# Designing a minibinder against chloramphenicol acetyltransferase

This site on bacterial chloramphenicol acetyltransferase consists largely of extended strands, where backbone amides and carbonyls lie among a mix of nonpolar and charged side chains. The chemical problem is to cover that surface while replacing the hydrogen bonds that its polar groups would otherwise make with water.

Target sequence: MKFASIEYSLDLGAFSYQVSGFSFATRIGRYTSIGEDVQIGRQDHPTTWLSTSPFQYLPEKLFDVGHSFDESTSYHQYISHFVGKVPGTKVKITNIGNDVWIGHGAYVRAGVTIGNGAIVAARAVVVKDVPAYAVVAGNPAVVKKYRVDEELIPRLEALQWWKFSPWQLGKIDFQDINKAVDKIEELKKYQKQYRPNKVFLGTFK

Starting binder, 82 residues: GRRSPIELDQPALLSKIKISVNPKDVTIETRTRDETADGQRQRVTYIDVTPKRERTATVEITLFDRRGRPVATLRYPLVRRR

Predicted structure:
């Protein structure tokens, strides 16, 4: 992935990037373009407790402080008894599909799914799932249109052209969608899917 | 153990990986294998992280392009739950 810091990312597909901004706990498909200053997956605070303050539910102290103050013993000894007991402390996974374009300055709420081929307009505030090939804009973001003929969407979803590399697809002109789909369907008869090298991170047994 | 695959953009591009950890908090083991899927050779790198302590630790992985520029920074918080 190029030009981005992706924290706590679970999946990251080939040919995808984020220019700048923040991403947390996000699965990103292939060929997805994420612009500058995009915010994805910031986690919620509890909204119906006595307080929204994380002191109640974080396993760590709010601040990394020294010991040179009167309340130091009390501060360093307190613990939260409610870590993990409410939905607001569970990490919500955000799913961004393949061939998605997220415009500059957009905000994507944690736990949202953005469908394949969707466009999120610049500065949109996405608080609900986005259908495949939908164009969404505004605050809150709403579907403005579909970027393809809606009757074509099931065929595009089945095609899954993003499973192929740019050098497999490079002679196919994407400007004419119907011709491109026909050519990719033919290509699939003779070429295997692109299987990139991978890095897996985790605890393995 | 959820595995989080990071797909590399180019078949041979893994020019440099930097792994940053506090060695008091975690042990890192790295193995790379050539695997075959659907008749295609695929290089897979496994980075196995073992926590040493009860507190939260972070594994940071930076991927670099052939010109030495960072192209991705991955952070994996390792939380010891009770």
């Amino acid at each position: 992935m190029k030009f981005a810091s992706i924290e706590y990312s679970l999946d990251l597909g080939a040919f995808s990037y984020q220019v700048s901004g923040f991403s947390f706990a996000t699965r990103i498909g292939r060929y997805t373009s994420i612009g500058e200053d995009v915010q994805i997956g910031r986690q919620d605070h509890p909204t119906t407790w006595l307080s929204t303050s994380p002191f109640q539910y974080l396993p760590e102290k709010l601040f990394d402080v020294g010991h040179s103050f009167d309340e130091s013993t009390s501060y360093h000894q307190y613990i939260s008894h409610f870590v993990g007991k409410v939905p607001g402390t569970k990490v919500k996974i955000t799913n961004i599909g393949n061939d998605v374009w997220i415009g500059h300055g957009a905000y994507v709420r944690a736990g949202v799914t953005i469908g394949n081929g969707a466009i999120v307009a610049a500065r949109a505030v996405v608080v609900k799932d986005v259908p495949a090939y939908a164009v969404v804009a505004g605050n809150p973001a709403v579907v403005k249109k579909y970027r393809v003929d809606e009757e074509l969407i099931p065929r595009l979803e089945a095609l899954q052209w993003w499973k192929f590399s740019p050098w497999q697809l490079g002679k196919i002109d994407f400007q004419d969608i119907n011709k491109a789909v026909d050519k990719i369907e033919e290509l699939k008869k003779y070429q295997k899917q692109y299987r990139p090298n991978k890095v897996f991170l985790g605890t393995f047994k | 153990g959820r595995r989080s695959p990071i797909e590399l953009d180019q078949p041979a591009l893994l020019s440099k990986i930097k792994i940053s950890v506090n060695p008091k908090d975690v042990t890192i083991e790295t193995r790379t294998r050539d695997e075959t899927a659907d008749g295609q050779r695929q290089r897979v790198t496994y980075i196995d992280v073992t926590p040493k302590r009860e507190r939260t630790a972070t594994v940071e992985i930076t991927l670099f392009d052939r010109r030495g520029r960072p192209v991705a920074t991955l952070r994996y918080p390792l939380v010891r739950r009770r």

Every structure and binding effect described here comes from computation, not from experiment. In the starting design, binder strands 1 and 4 flank the target strand running from N197 to G202, and strand 1 also pairs with target L12. Each trial mutates the best design so far.

Trial 1. D48P is predicted to bind worse and is dropped. Binder D48, in strand 4, rests against target F204, whereas the proline variant cannot be placed on the target with confidence. Proline lacks an amide hydrogen and restricts the backbone, so it may distort a stretch where binder I47 and V49 both pair with the target.

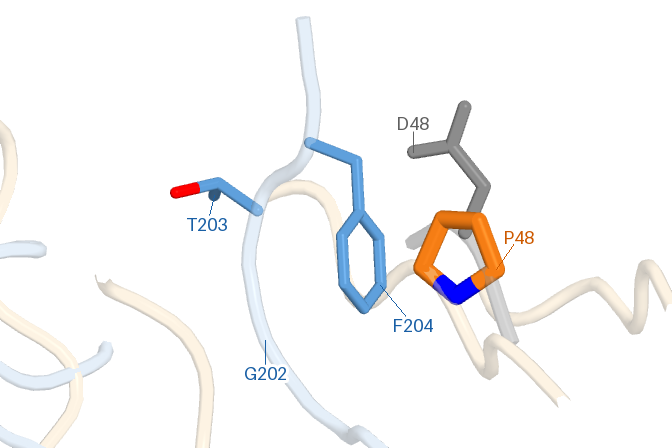
D48P near target G202, T203 and F204, with the old side chain in gray, the new one in orange and target residues in blue. Each close-up shows one of several predicted models, with close polar atoms joined by dashes; a bond that most other predictions lack is treated as absent in the text.

Trial 2. L74Y leaves predicted binding about the same and is not kept. Binder L74, in strand 6, has no consistent target contact, and the tyrosine only grazes target L12. The larger ring apparently buries too little extra surface to matter.

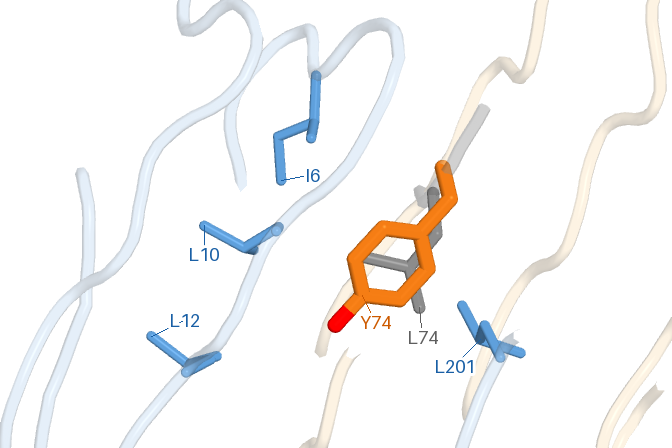
L74Y with target I6, L10, L12 and L201.

Trial 3. T45I is a large predicted gain and is carried forward. In binder strand 4, both threonine and isoleucine make backbone hydrogen bonds with target K198 and F200 and lie against target V199. Isoleucine keeps the β-branching that suits a strand while replacing a hydroxyl with hydrocarbon, probably a better match for the valine. The binder also shifts, so the benefit may not be purely local. Its Q10 and A12 backbones gain hydrogen bonds to target N197 and its R81 bonds to target T89, while its I61 loses touch with target L201.

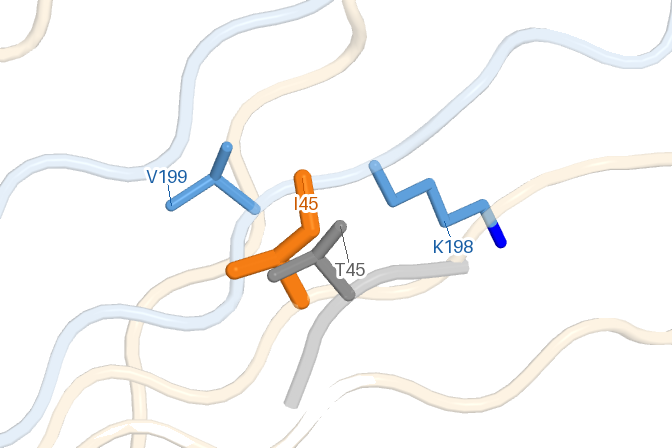
T45I with target K198 and V199.

Trial 4. D9E is predicted to bind far worse and is discarded. Binder D9, in strand 1, forms a salt bridge with target K2 and hydrogen bonds with target F15 and Y194. E9 instead takes the place that binder E7 held, against target G13, A14 and P196 and in a salt bridge with target R30. The strand in effect slips by two residues, and binder E7 now pairs with target L10. The cost may come from abandoned contacts and from moving that glutamate toward the acidic target D11.

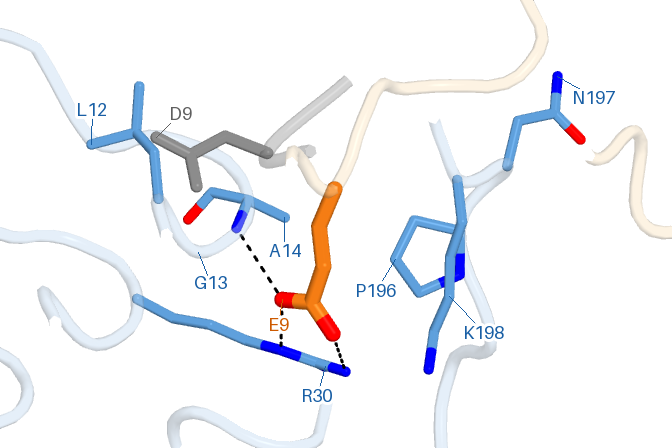
D9E, with the old binder laid onto the new pose, beside target L12, G13, A14, R30 and P196 to K198.

Trial 5. E7K/D9E/Q10I is predicted to bind better, and all three mutations are kept. Strand 1 slips again, with binder E9 replacing E7 at target R30. Binder K7 pairs with the backbone of target L10 and L12 and lies along target D11 and F200. Binder I10 pairs backbone to backbone with target N197, a residue that Q10 also bonded to. Since D9E alone is a large predicted loss, its companions appear to make the new register worthwhile. Lysine beside an aspartate is a plausible reason, but its effect cannot be separated from that of I10.

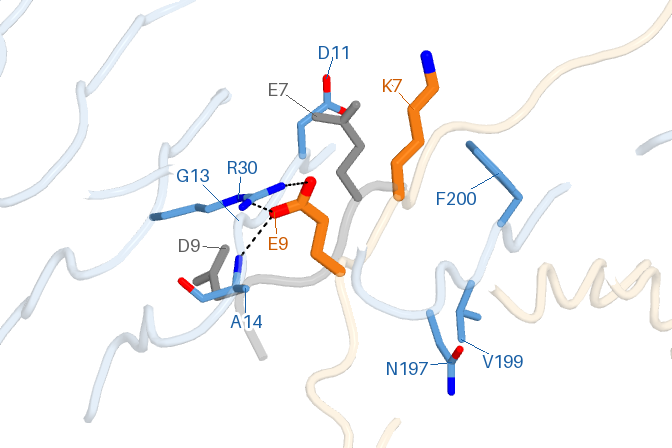
E7K and D9E, with the old binder laid onto the new pose, beside target D11, G13, A14, R30, N197, V199 and F200.

Trial 6. R2K/L13R/D38S is expected to hurt, so these loop mutations are dropped. Binder S38 still touches target K192 but lacks the salt bridge from D38 to target R195. Binder K2 only brushes target F204, where R2 sat closely, and position 13 trades a faint contact with target W167 for one with N197. Binder T73 and R75 also lose contacts around target F3. The missing charge pair may contribute, though no mutation is tested alone.

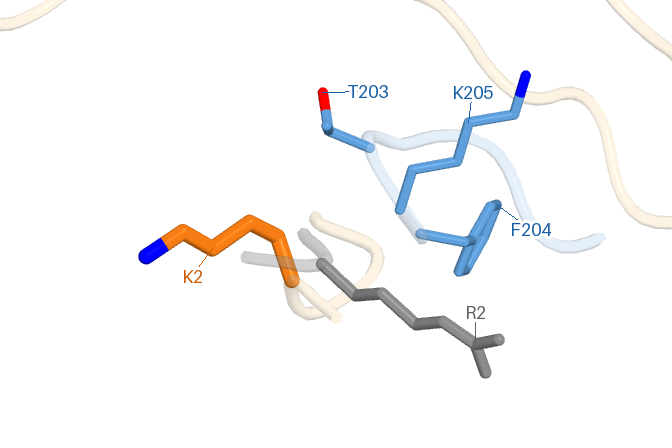
R2K with target T203, F204 and K205.

Trial 7. V44I/V79P gives a better predicted binder and becomes the best design so far. Binder position 44, in strand 4, meets target F200 before and after, while loop position 79 has no lasting target contact in either form. Isoleucine may cover the aromatic ring more fully, or proline may stiffen the loop, but the contacts do not settle the cause.

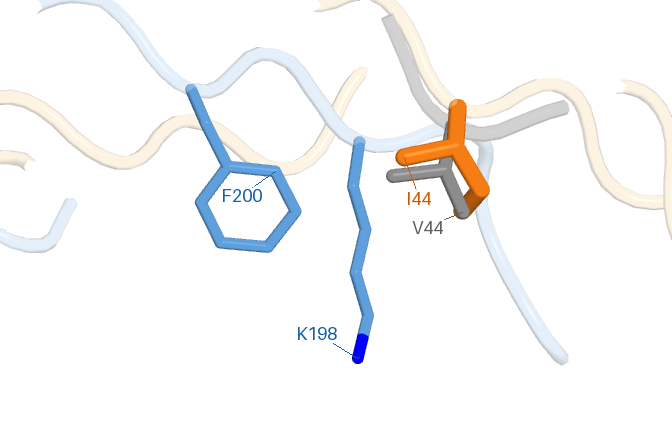
V44I with target K198 and F200.

Trial 8. R2A/E29K makes little difference to predicted binding and is not adopted. The binder gives up a glancing contact between its R2 and target T203, along with a salt bridge between its E29, in strand 3, and target K205. Neither seems essential, perhaps because water competes well for such peripheral groups.

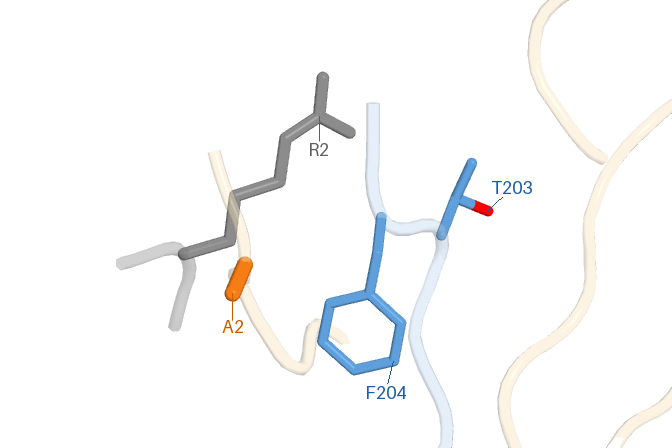
R2A with target T203 and F204.

Trial 9. I6V/I17M/L74A is a predicted loss and is set aside. Binder V6 retains target L201 but no longer reaches target L10, and binder M17 touches target V199 as I17 did. Binder L74, by now resting on target I6, shrinks to an alanine that hardly reaches it. Nearby, binder R75 loses its pairing with target A4, and binder Y76 loses target I6. Thinner nonpolar packing is a likely explanation for the combined result.

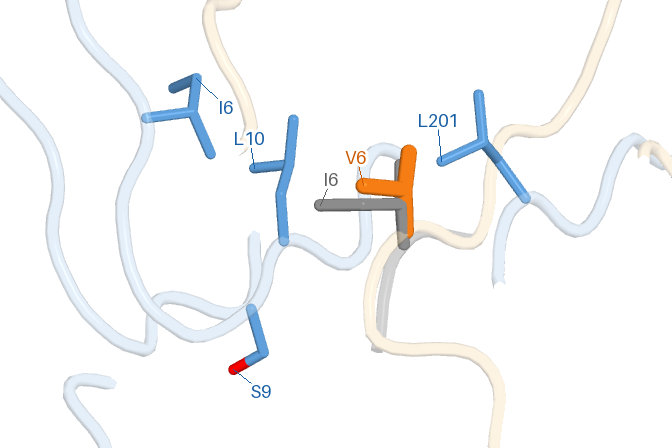
Binder I6V with target I6, S9, L10 and L201.

Trial 10. R41K is predicted to bind about as well, and the arginine stays. Binder R41, in strand 4, only skims target R195 and N197, and lysine skims N197 alone. Preserving the charge at such a marginal position probably changes little.

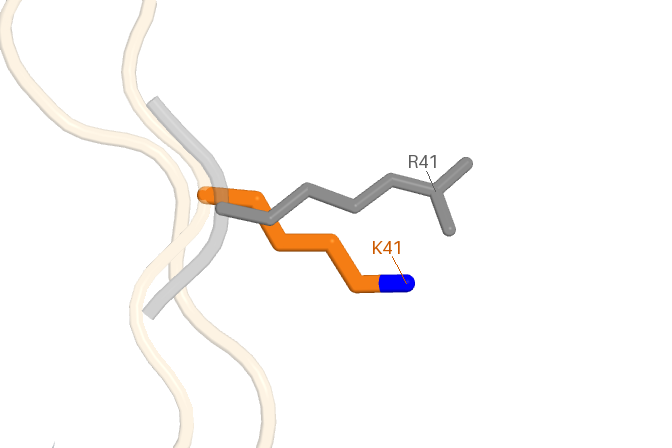
R41K, with no target residue close enough to be drawn.

Trial 11. K7L/Q42E/R75W yields a poorer predicted binder and is rejected. Binder L7 keeps the backbone pairing of K7 but offers no positive charge to target D11. Binder E42 exchanges the hydrogen bonds of Q42 for salt bridges with target R195 and K198. Binder W75 still pairs with target I6, but loses the hold that R75 had on target F3 and A4. Any benefit from the new salt bridges appears to be outweighed.

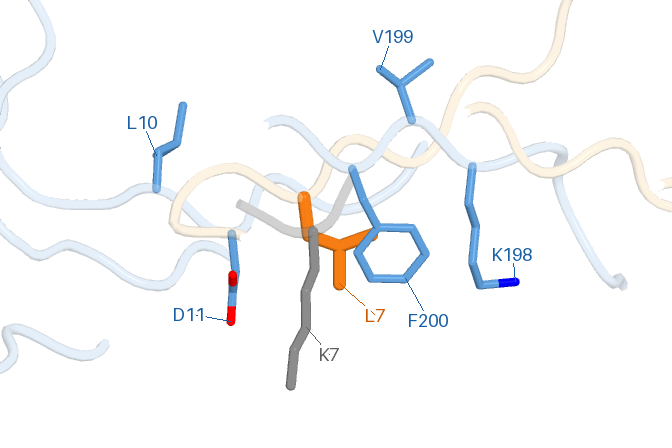
K7L with target L10, D11, K198, V199 and F200.

Trial 12. I10E/A37V/Y76Q is expected to hurt greatly and is not retained. Binder E10 maintains backbone pairing with target N197 but loses the contact that I10 made with target V199. Binder Y76 lies against target I6, Y8 and L201, whereas glutamine scarcely reaches Y8. Binder position 37 touches target R195 either way. Putting polar groups where hydrophobic surfaces met is the likeliest cause, although the individual costs are unknown.

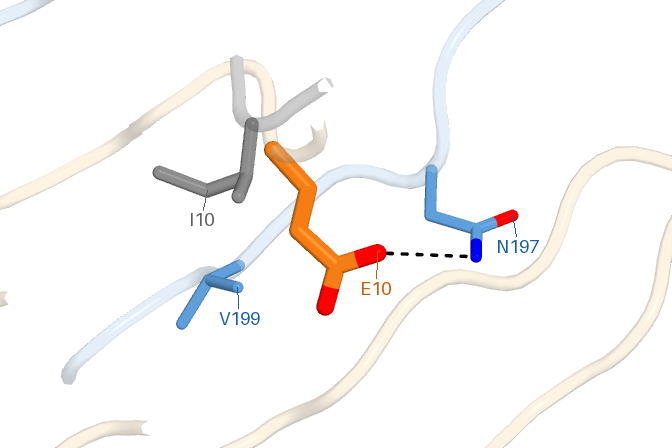
I10E with target N197 and V199.

Trial 13. P77K is expected to help and is carried forward. Both residues, in binder strand 6, lie against target E7, but lysine adds backbone hydrogen bonding with target I6. Removing proline frees an amide hydrogen, which probably lets the strand pairing extend. The positive charge may also suit target E7, although no salt bridge is seen.

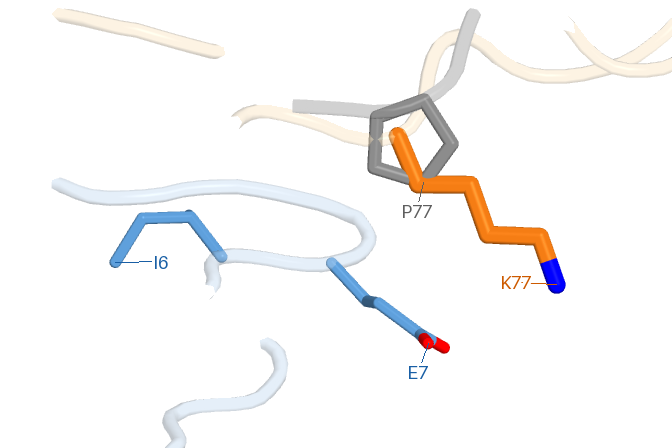
P77K with target I6 and E7.

Trial 14. E9V is a large predicted loss, so the glutamate stays. Binder V9 preserves backbone pairing with target L12 but loses the salt bridge to target R30, the hydrogen bond to the A14 backbone and the fit against target G13, A14 and P196. Binder L8 also loses target V199. Pairing alone seems insufficient at a spot suited to a carboxylate.

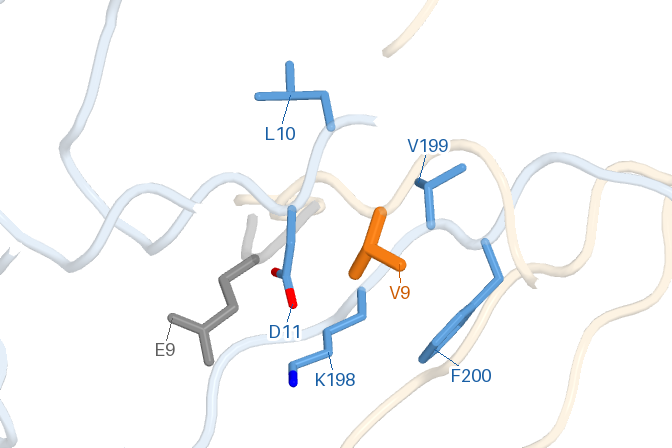
E9V, with the old binder laid onto the new pose, beside target L10, D11, K198, V199 and F200.

Trial 15. E9D is roughly neutral for predicted binding and is not taken up. Binder D9 reproduces the contacts of glutamate, including the salt bridge with target R30, and adds one with target K198. Set beside the valine result, this suggests that in this register the acidic group matters more than side-chain length.

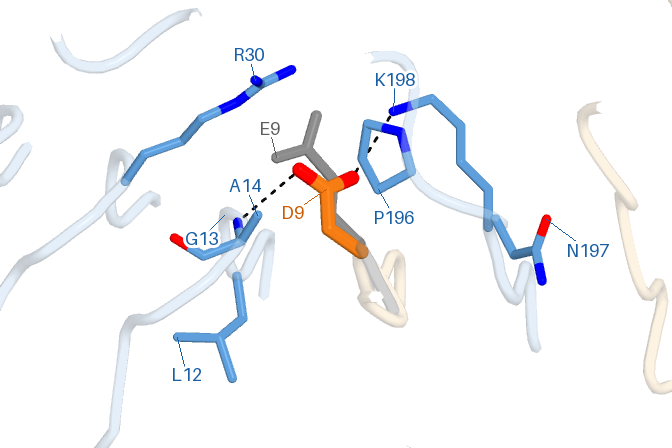
E9D with target L12, G13, A14, R30 and P196 to K198.

The best design overall comes from trial 13. It carries E7K/D9E/Q10I/V44I/T45I/P77K/V79P, has a confidently modelled interface and is predicted to bind far better than the starting design.

Final sequence: GRRSPIKLEIPALLSKIKISVNPKDVTIETRTRDETADGQRQRIIYIDVTPKRERTATVEITLFDRRGRPVATLRYKLPRRR

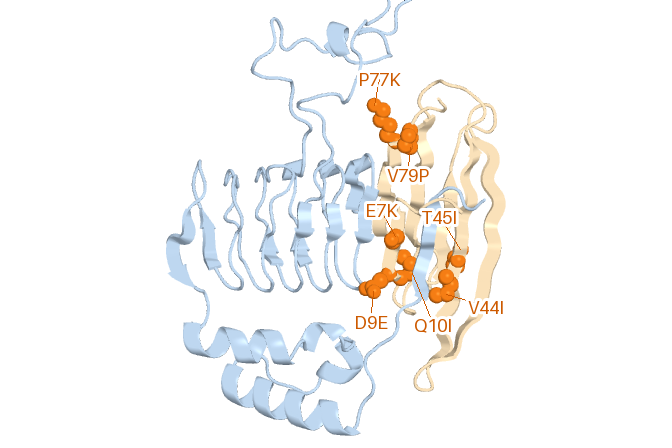
The final complex, with the target in pale blue, the binder in pale orange and side chains that differ from the start as orange spheres.

For this target, the predictions favor extensive backbone pairing. Binder strands 1 and 4 flank target N197 to G202, strand 1 also pairs with target L10 and L12, and strand 6 follows target K2 to I6. Over this framework they favor substantial nonpolar side chains: binder L8, I10, I45 and I47 around target V199, binder I6 and Y76 at target L201, and binder I44 on target F200. Among these, only I45 is supported by a single mutation. They also favor an acid at binder position 9 facing target R30 and, less certainly, a lysine at position 7 beside target D11.

The predictions disfavor proline within the paired stretches, as at binder positions 48 and 77, and removal of the acid at position 9. Combined mutations also argue against shrinking the hydrophobic contacts or making them polar. Even a conservative mutation can shift the register of strand 1, so its residues are best judged together.